# Designing a minibinder for a YwqK family antitoxin

Our target is the toxin-antitoxin system YwqK family antitoxin from Pedobacter petrophilus.

Target sequence: MMLSLNGKYLNGKYKIPLDEKIYALYNIKNGMITGDAFWYTNGGHLECKLEYKRGVCNGLKENFDNDGKVWLRQEYKNGKQDGLSEMYSNGLLNIKSEYKKGKRDGKQISYSSGKLISETEY

Starting minibinder: MKKNLIKAIIIDGDLIPIKSDDDPDADVHIDDVVDDKGNPVYKITVIKKDGTEEITYKPKKKN

In silico complex, binder last:
């Protein structure tokens, strides 16, 4: 998606309502979302940080709890999950999954209190 | 959780809806124009991936 105003591609920081509870701060360069993006609750709590290249999610996506700790980290390539997905519970790795082109592909490993409890192949 | 689409943008304090039908490849052009009565409006042109255009209008806030 590319955005322009009065015949010129947008450049700068823009506040974007995503739904009734969440807004984004996006950096736009030459009409496209690029660089670091941030999703906040209307109360100002950081919900998500994303990396964009040329209008698509590319790099890390991180979700935050109410204490500002990452509870989910996912890798993206060209707008699709590609690489690791890591979920944390109480600061400890809970689930680690592998993705390729937006689909689970590889191992999924579950942990309880730091101990491996299951492993599934996809 | 994967909200990659822009459904609205704030320009000069105005909330401008963008109706892209969830097309991530749509291009959006916003222009300051006047209606047939001389009132200032935004013209929002959404050009979809298949080349179809959708045009909507949003009144500008009064000063």
């Amino acid at each position: 998606m590319m955005l322009s105003l009065n015949g010129k591609y947008l450049n700068g920081k823009y506040k974007i309502p995503l739904d009734e509870k969440i807004y984004a701060l996006y950096n736009i360069k030459n009409g496209m979302i690029t660089g670091d993006a941030f999703w906040y609750t209307n109360g100002g709590h950081l919900e998500c940080k994303l990396e964009y290249k040329r209008g698509v999610c590319n790099g890390l996506k991180e979700n935050f709890d109410n204490d500002g700790k990452v509870w989910l980290r996912q890798e993206y390539k060209n707008g699709k999950q590609d690489g690791l997905s890591e979920m944390y519970s109480n600061g400890l790795l809970n689930i680690k999954s592998e993705y390729k082109k937006g689909k689970r592909d590889g191992k999924q490993i579950s942990y309880s209190s730091g101990k491996l409890i299951s492993e599934t192949e996809y | 959780m994967k909200k990659n689409l822009i459904k609205a943008i704030i320009i000069d304090g105005d909330l401008i809806p963008i109706k892209s039908d969830d097309d991530p490849d749509a291009d959006v052009h916003i222009d300051d124009v006047v209606d047939d009565k001389g009132n200032p409006v935004y013209k929002i042109t959404v050009i979809k991936k298949d080349g179809t255009e959708e045009i909507t209008y949003k009144p500008k806030k009064k000063n």

All the structures and binding outcomes here are computed predictions, not laboratory measurements.

## The binder's strands and the target's N-terminal region

We begin with L15->A, in the binder's second strand, where the leucine rests against target P17. This replacement is predicted to diminish binding, and the mutant cannot be placed on the target with confidence. Alanine is probably too short to cover the proline ring. The starting design remains the current lead.

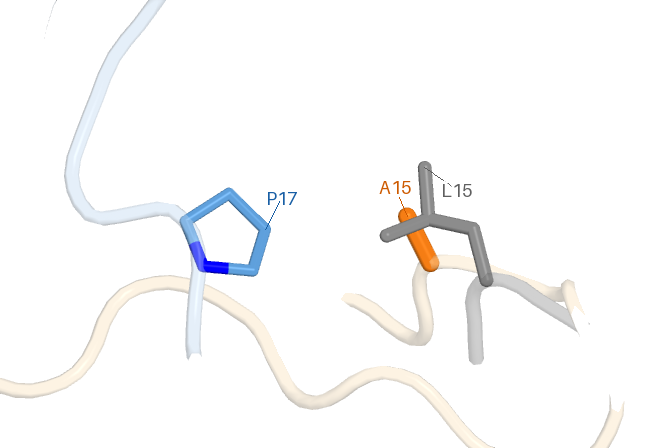
Binder L15->A beside target P17, with the old side chain in gray, the new one in orange and the target in blue. Dashes in these pictures mark polar contacts in a single prediction; the discussion ignores those that don't recur across predictions.

Now take V28->W, in the third strand. The valine touches target M1 and L3, and its backbone hydrogen-bonds to those of target M2 and S4. Tryptophan is predicted to diminish binding. No reliable pose emerges, but we can suspect that so large a ring crowds the paired strands.

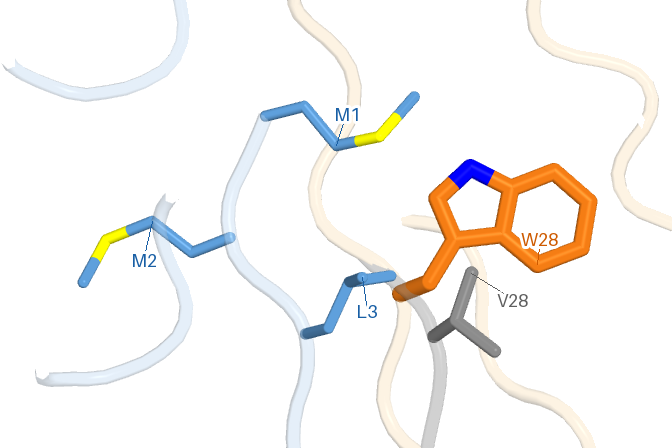
Binder V28->W with target M1, M2 and L3.

The next mutant combines D31->E and E53->K. The aspartate grazes target N6 and G7, while the glutamate has no lasting contact. Predicted binding is about the same, so we keep neither. Binder E31 brushes target N6, binder K53 stays off the interface, and a new contact between binder N4 and target Y52 brings no evident benefit.

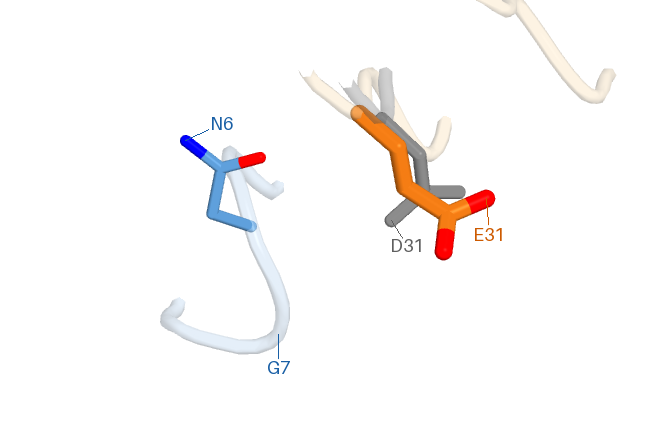
Binder D31->E, from the double mutant, near target N6 and G7.

What about D31->E alone, at that same light contact with target N6 and G7? Again, predicted binding hardly moves. The glutamate only skims target N6, suggesting that the length of this peripheral acid matters little.

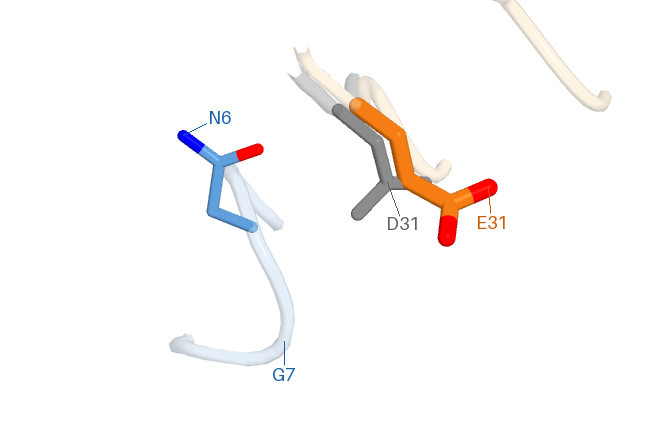
Binder D31->E alone, with target N6 and G7.

With I44->V we trim a fourth-strand residue that has no persistent contact with the target. This is predicted to boost binding, and the mutant becomes the current lead. Valine makes no persistent contact either, so the interface does not explain the gain.

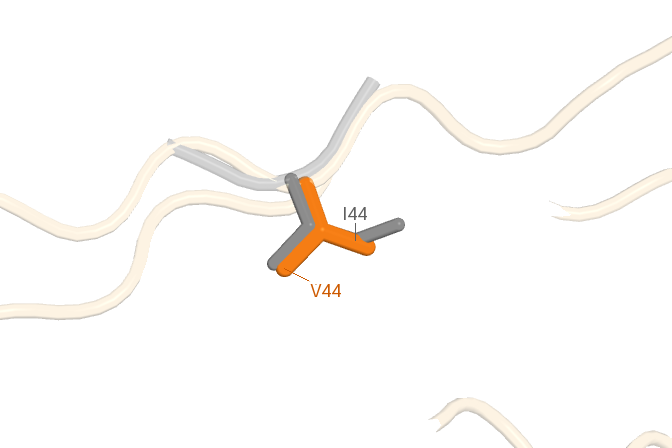
Binder I44->V, with no target residue close enough to show.

We return to the valine lying against target M1 and L3 for V28->P. Proline is predicted to diminish binding. It merely grazes target N6, and the backbone bonds to target M2 and S4 disappear, although binder I6 picks up target L3. Proline lacks an amide hydrogen, which likely spoils the strand pairing.

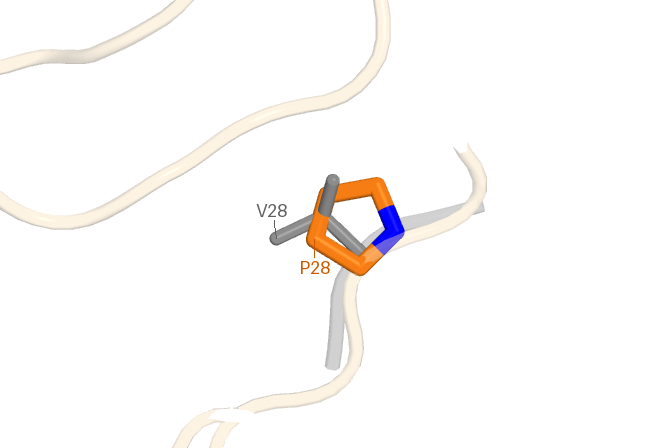
Binder V28->P, with the old binder overlaid on the new pose.

Consider L15->S together with H29->F. The leucine covers target P17, and the histidine hydrogen-bonds to target S4. The pair is predicted to diminish binding sharply, leaving no trustworthy pose. Serine offers little nonpolar surface and the phenyl ring cannot replace that hydrogen bond, so both may contribute.

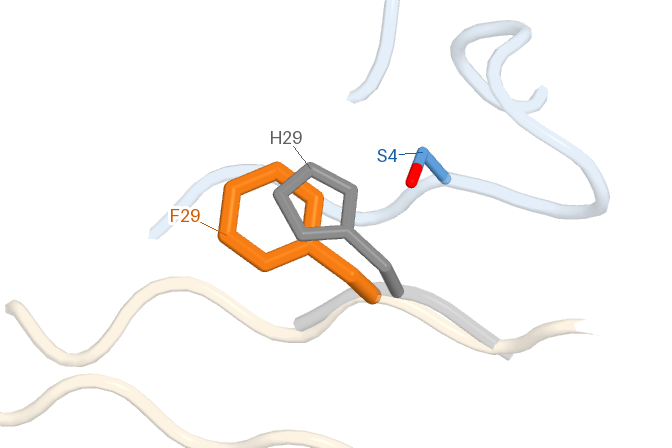
Binder H29->F next to target S4.

Another pair is I9->Y and V28->G. The isoleucine sits against target Y14 and I16, the valine against target M1 and L3. Together they are predicted to diminish binding greatly. The binder adopts a different pose, with its tyrosine on target P17 and its glycine making no stable contact. Added bulk at one site and a more flexible strand at the other could each be responsible.

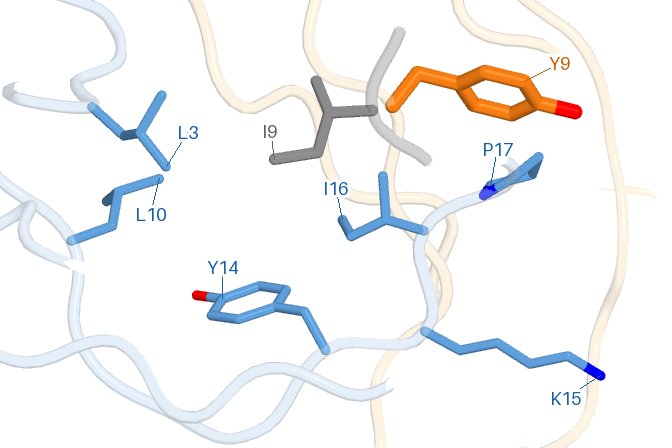
Binder I9->Y among target residues including Y14, I16 and P17.

In I30->V, the original residue touches target L5 and shares backbone hydrogen bonds with target S4 and N6. Removing this one carbon is predicted to diminish binding severely. The mutant's placement is uncertain, but isoleucine's extra reach may be needed to meet target L5.

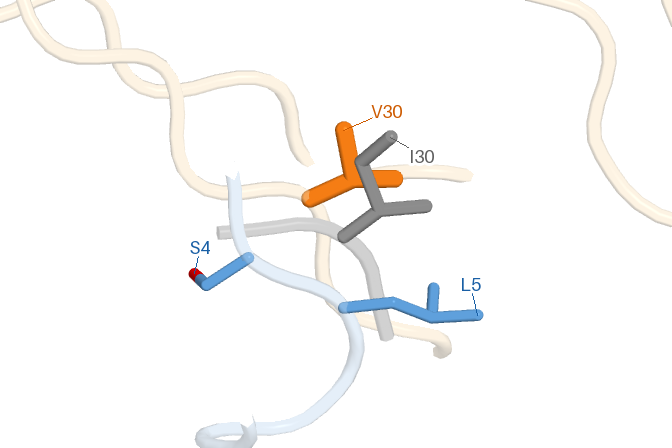
Binder I30->V with target S4 and L5.

Next come D25->T and V28->N. The loop aspartate lightly touches target M1, and the valine, you recall, meets target M1 and L3. This mutant is predicted to diminish binding by a wide margin, and it finds no dependable pose. Polar asparagine plausibly suits those nonpolar neighbours poorly, though we cannot separate the two replacements.

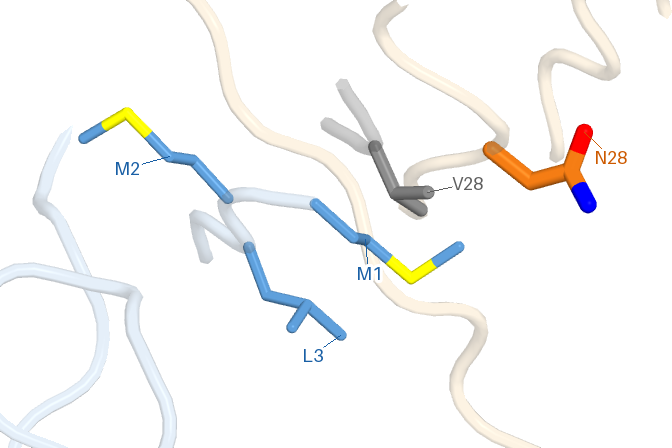
Binder V28->N, overlaid on the earlier pose, with target M1, M2 and L3.

## The binder's N-terminal loop and first strand

Let's turn to K3->P. This lysine touches target W39 in the starting design, but has no consistent partner in the current lead. Proline is predicted to boost binding, and we carry it forward with I44->V.

Its ring nestles against target W39, C57 and Y76, and its backbone hydrogen-bonds to target Y52. Binder M1 also gains target L18 and W39, while binder N4 bonds to the backbone of target C57. A likely reading is that proline stiffens the loop and presents a compact surface to this aromatic patch.

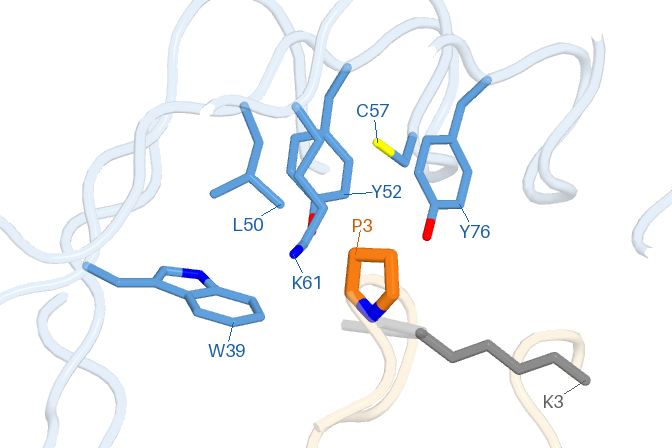
Binder K3->P among target residues including W39, Y52, C57 and Y76.

With I9->T, we revisit the isoleucine on target Y14 and I16. The replacement is predicted to diminish binding steeply. Threonine scarcely reaches target I16. Binder I6 loses target I16 and binder I10 loses target K15, although binder D27 now leans on target M2. A shorter, more polar side chain apparently fills this hydrophobic site poorly.

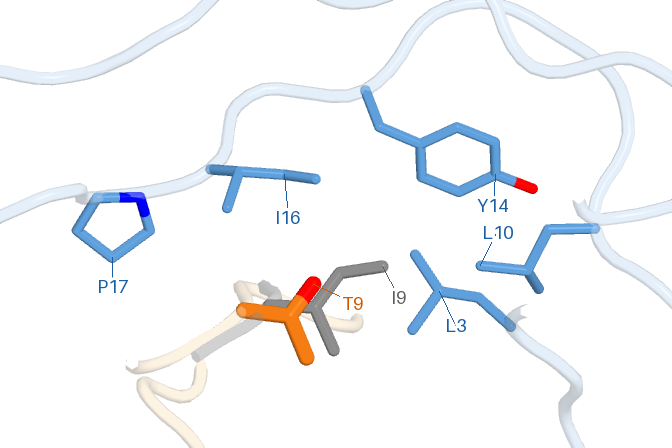
Binder I9->T with target L3, L10, Y14, I16 and P17.

Now we pair K7->P with D27->V. The lysine has no regular contact, while the aspartate hydrogen-bonds to the backbone of target M2. The combination is predicted to boost binding, so both join the current lead.

The new proline lies against target L18, and the valine just brushes target M2. Binder A26 now pairs its backbone with target M2, and binder I6 reaches target L3. Meanwhile, binder P3 loses target C57 and Y76, and binder I10 loses target K15. The new packing and pairing may outweigh those losses, but neither replacement can take the credit alone.

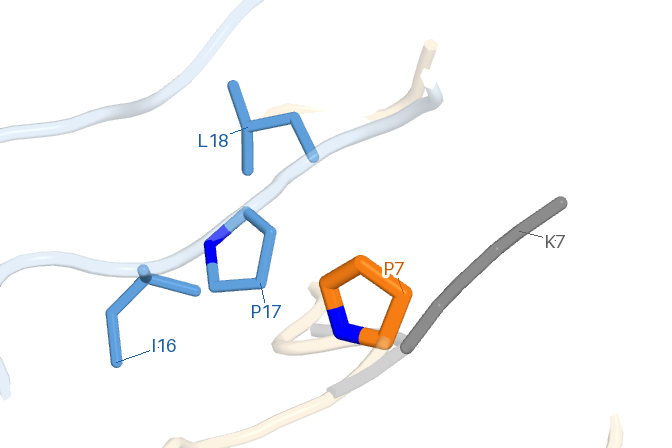
Binder K7->P beside target I16, P17 and L18.

What happens with P3->F? The proline touches target W39, and its backbone bonds to target Y52. Phenylalanine is predicted to diminish binding drastically. It holds no lasting contact, binder M1 leaves target L18 and W39, and binder N4 leaves target V56. Like lysine, it probably lacks the backbone constraint that positions this loop.

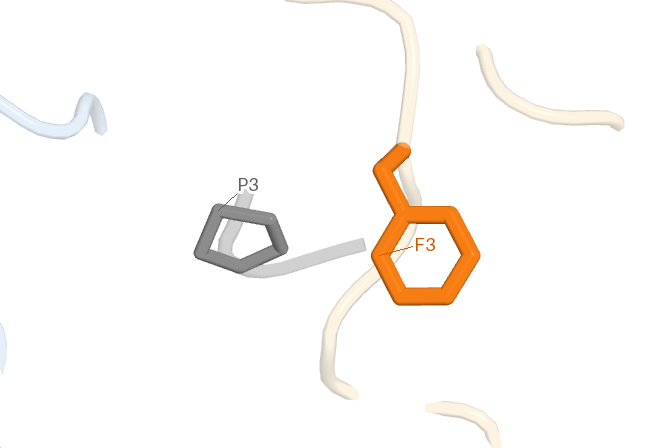
Binder P3->F, with the old binder overlaid on the new pose.

## The loops and their neighbouring strands

Here we combine N4->I and A26->E. The asparagine rests on target V56 and hydrogen-bonds to the backbones of target C57 and G79; the alanine pairs its backbone with target M2. This mutant is predicted to diminish binding.

Glutamate preserves the pairing, but isoleucine finds no stable partner. Binder M1 loses target L18 and W39, and binder P3 loses its bond to target Y52, though binder P24 gains target V56. Losing the asparagine's hydrogen bonds is a plausible cause, but no mutant isolates it.

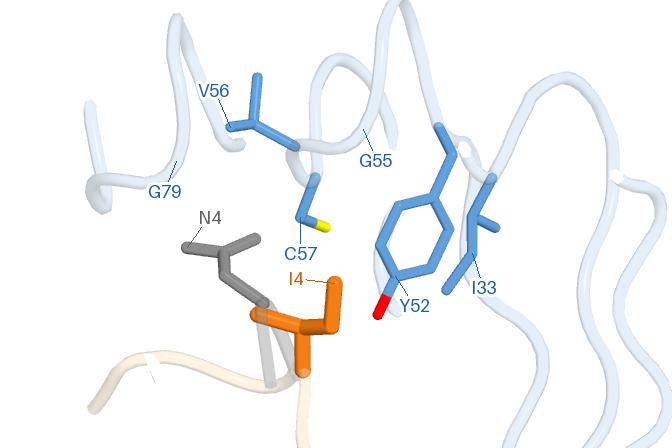
Binder N4->I among target residues including V56, C57 and G79.

S20->A removes a hydroxyl from a loop residue that skims target M1. It is predicted to diminish binding. Alanine keeps that faint contact, but binder P3 trades target W39 for target C57, K61 and Y76. Binder N4 loses target V56, and binder I6 loses target L3. The effect looks indirect, perhaps arising from loop shape.

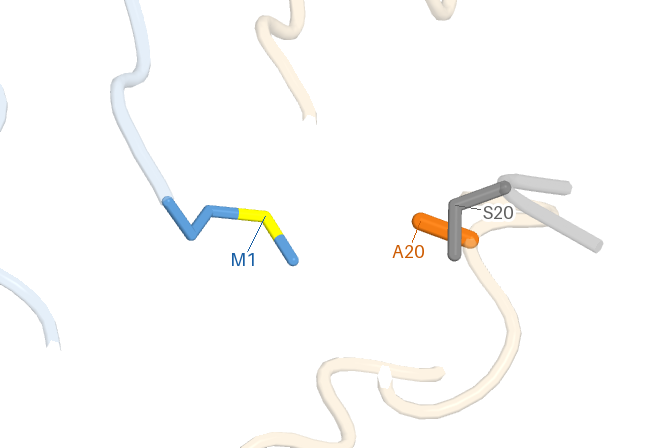
Binder S20->A near target M1.

In L5->F, the binder's leucine starts out against target M1. The larger residue is predicted to diminish binding. It only grazes target L18, while binder P3 shifts from target W39 to target C57 and Y76, and binder I6 loses target L3. Presumably the ring cannot sit where leucine does.

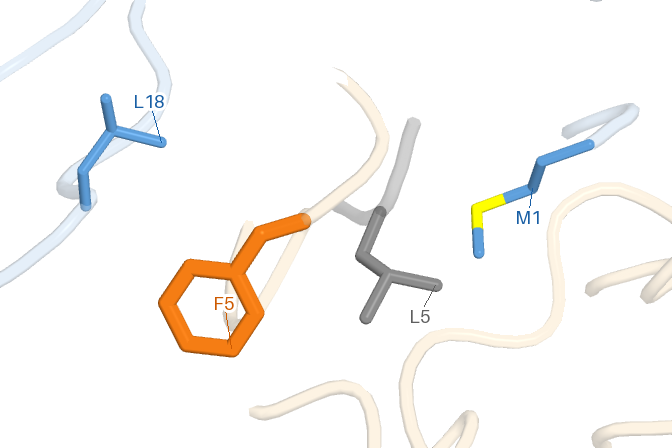
Binder L5->F with target M1 and L18.

H29->Q changes the histidine that hydrogen-bonds to target S4. Glutamine is predicted to diminish binding strongly. It makes only glancing contact with that serine, and binder I6 loses target L3, although binder P3 gains target C57 and Y76. Histidine's geometry seems to matter here, beyond polarity alone.

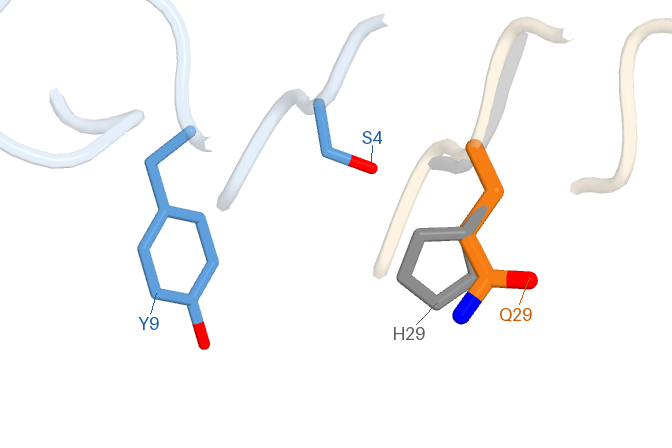
Binder H29->Q with target S4 and Y9.

A8->V enlarges a first-strand residue that lightly touches target I16 and P17. This is predicted to diminish binding substantially. Valine does settle against target P17, but binder P3 loses target W39 and binder I6 loses target L3. The added bulk may nudge the neighbouring loop out of place.

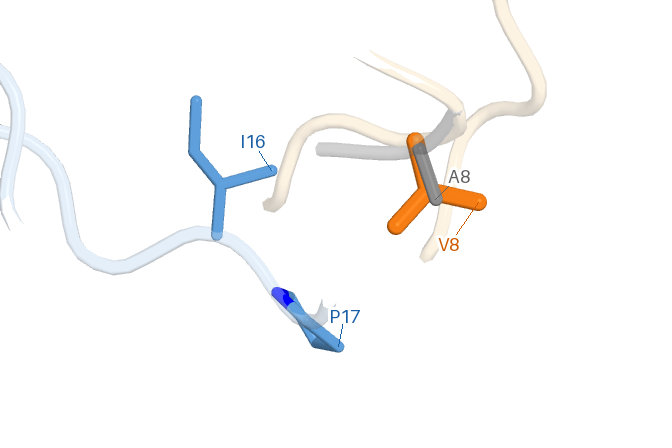
Binder A8->V beside target I16 and P17.

## The whole interface

Our best design carries K3->P, K7->P, D27->V and I44->V, which together are predicted to boost binding greatly over the start.

Final sequence: MKPNLIPAIIIDGDLIPIKSDDDPDAVVHIDDVVDDKGNPVYKVTVIKKDGTEEITYKPKKKN

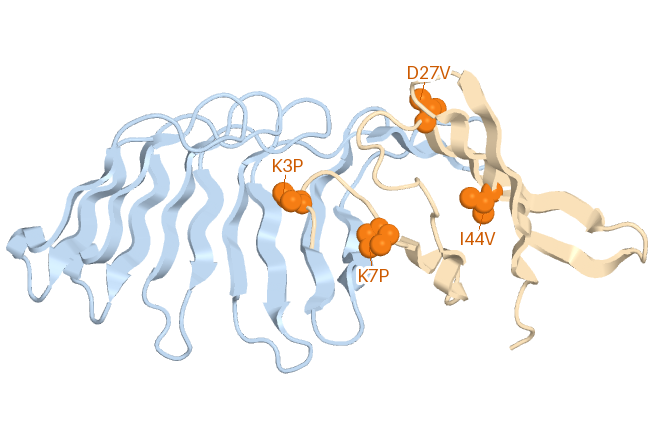
The final complex, with the target in pale blue, the binder in pale orange and the replaced side chains as orange spheres.

So what does this target want? The predictions favor a binder strand paired with target M2, S4 and N6. Along it, they prefer a compact, nonpolar valine at binder position 28, a hydrogen-bonding histidine at 29 and isoleucine at 30. Alongside, they favor hydrophobic cover, with binder I9 on target Y14 and I16, and binder L15 on target P17.

In the binder's N-terminal loop, they favor proline at 3 and leucine at 5. Asparagine at 4, proline at 7 and valine at 27 have support only from double mutants, and binder I6 packs broadly but is never varied. Binder A8, S20 and V44 are preferred despite little direct contact.

The predictions argue against added bulk at binder positions 3, 5, 8 and 28, shorter side chains at 9, 15 and 30, and proline in the middle of the paired strand.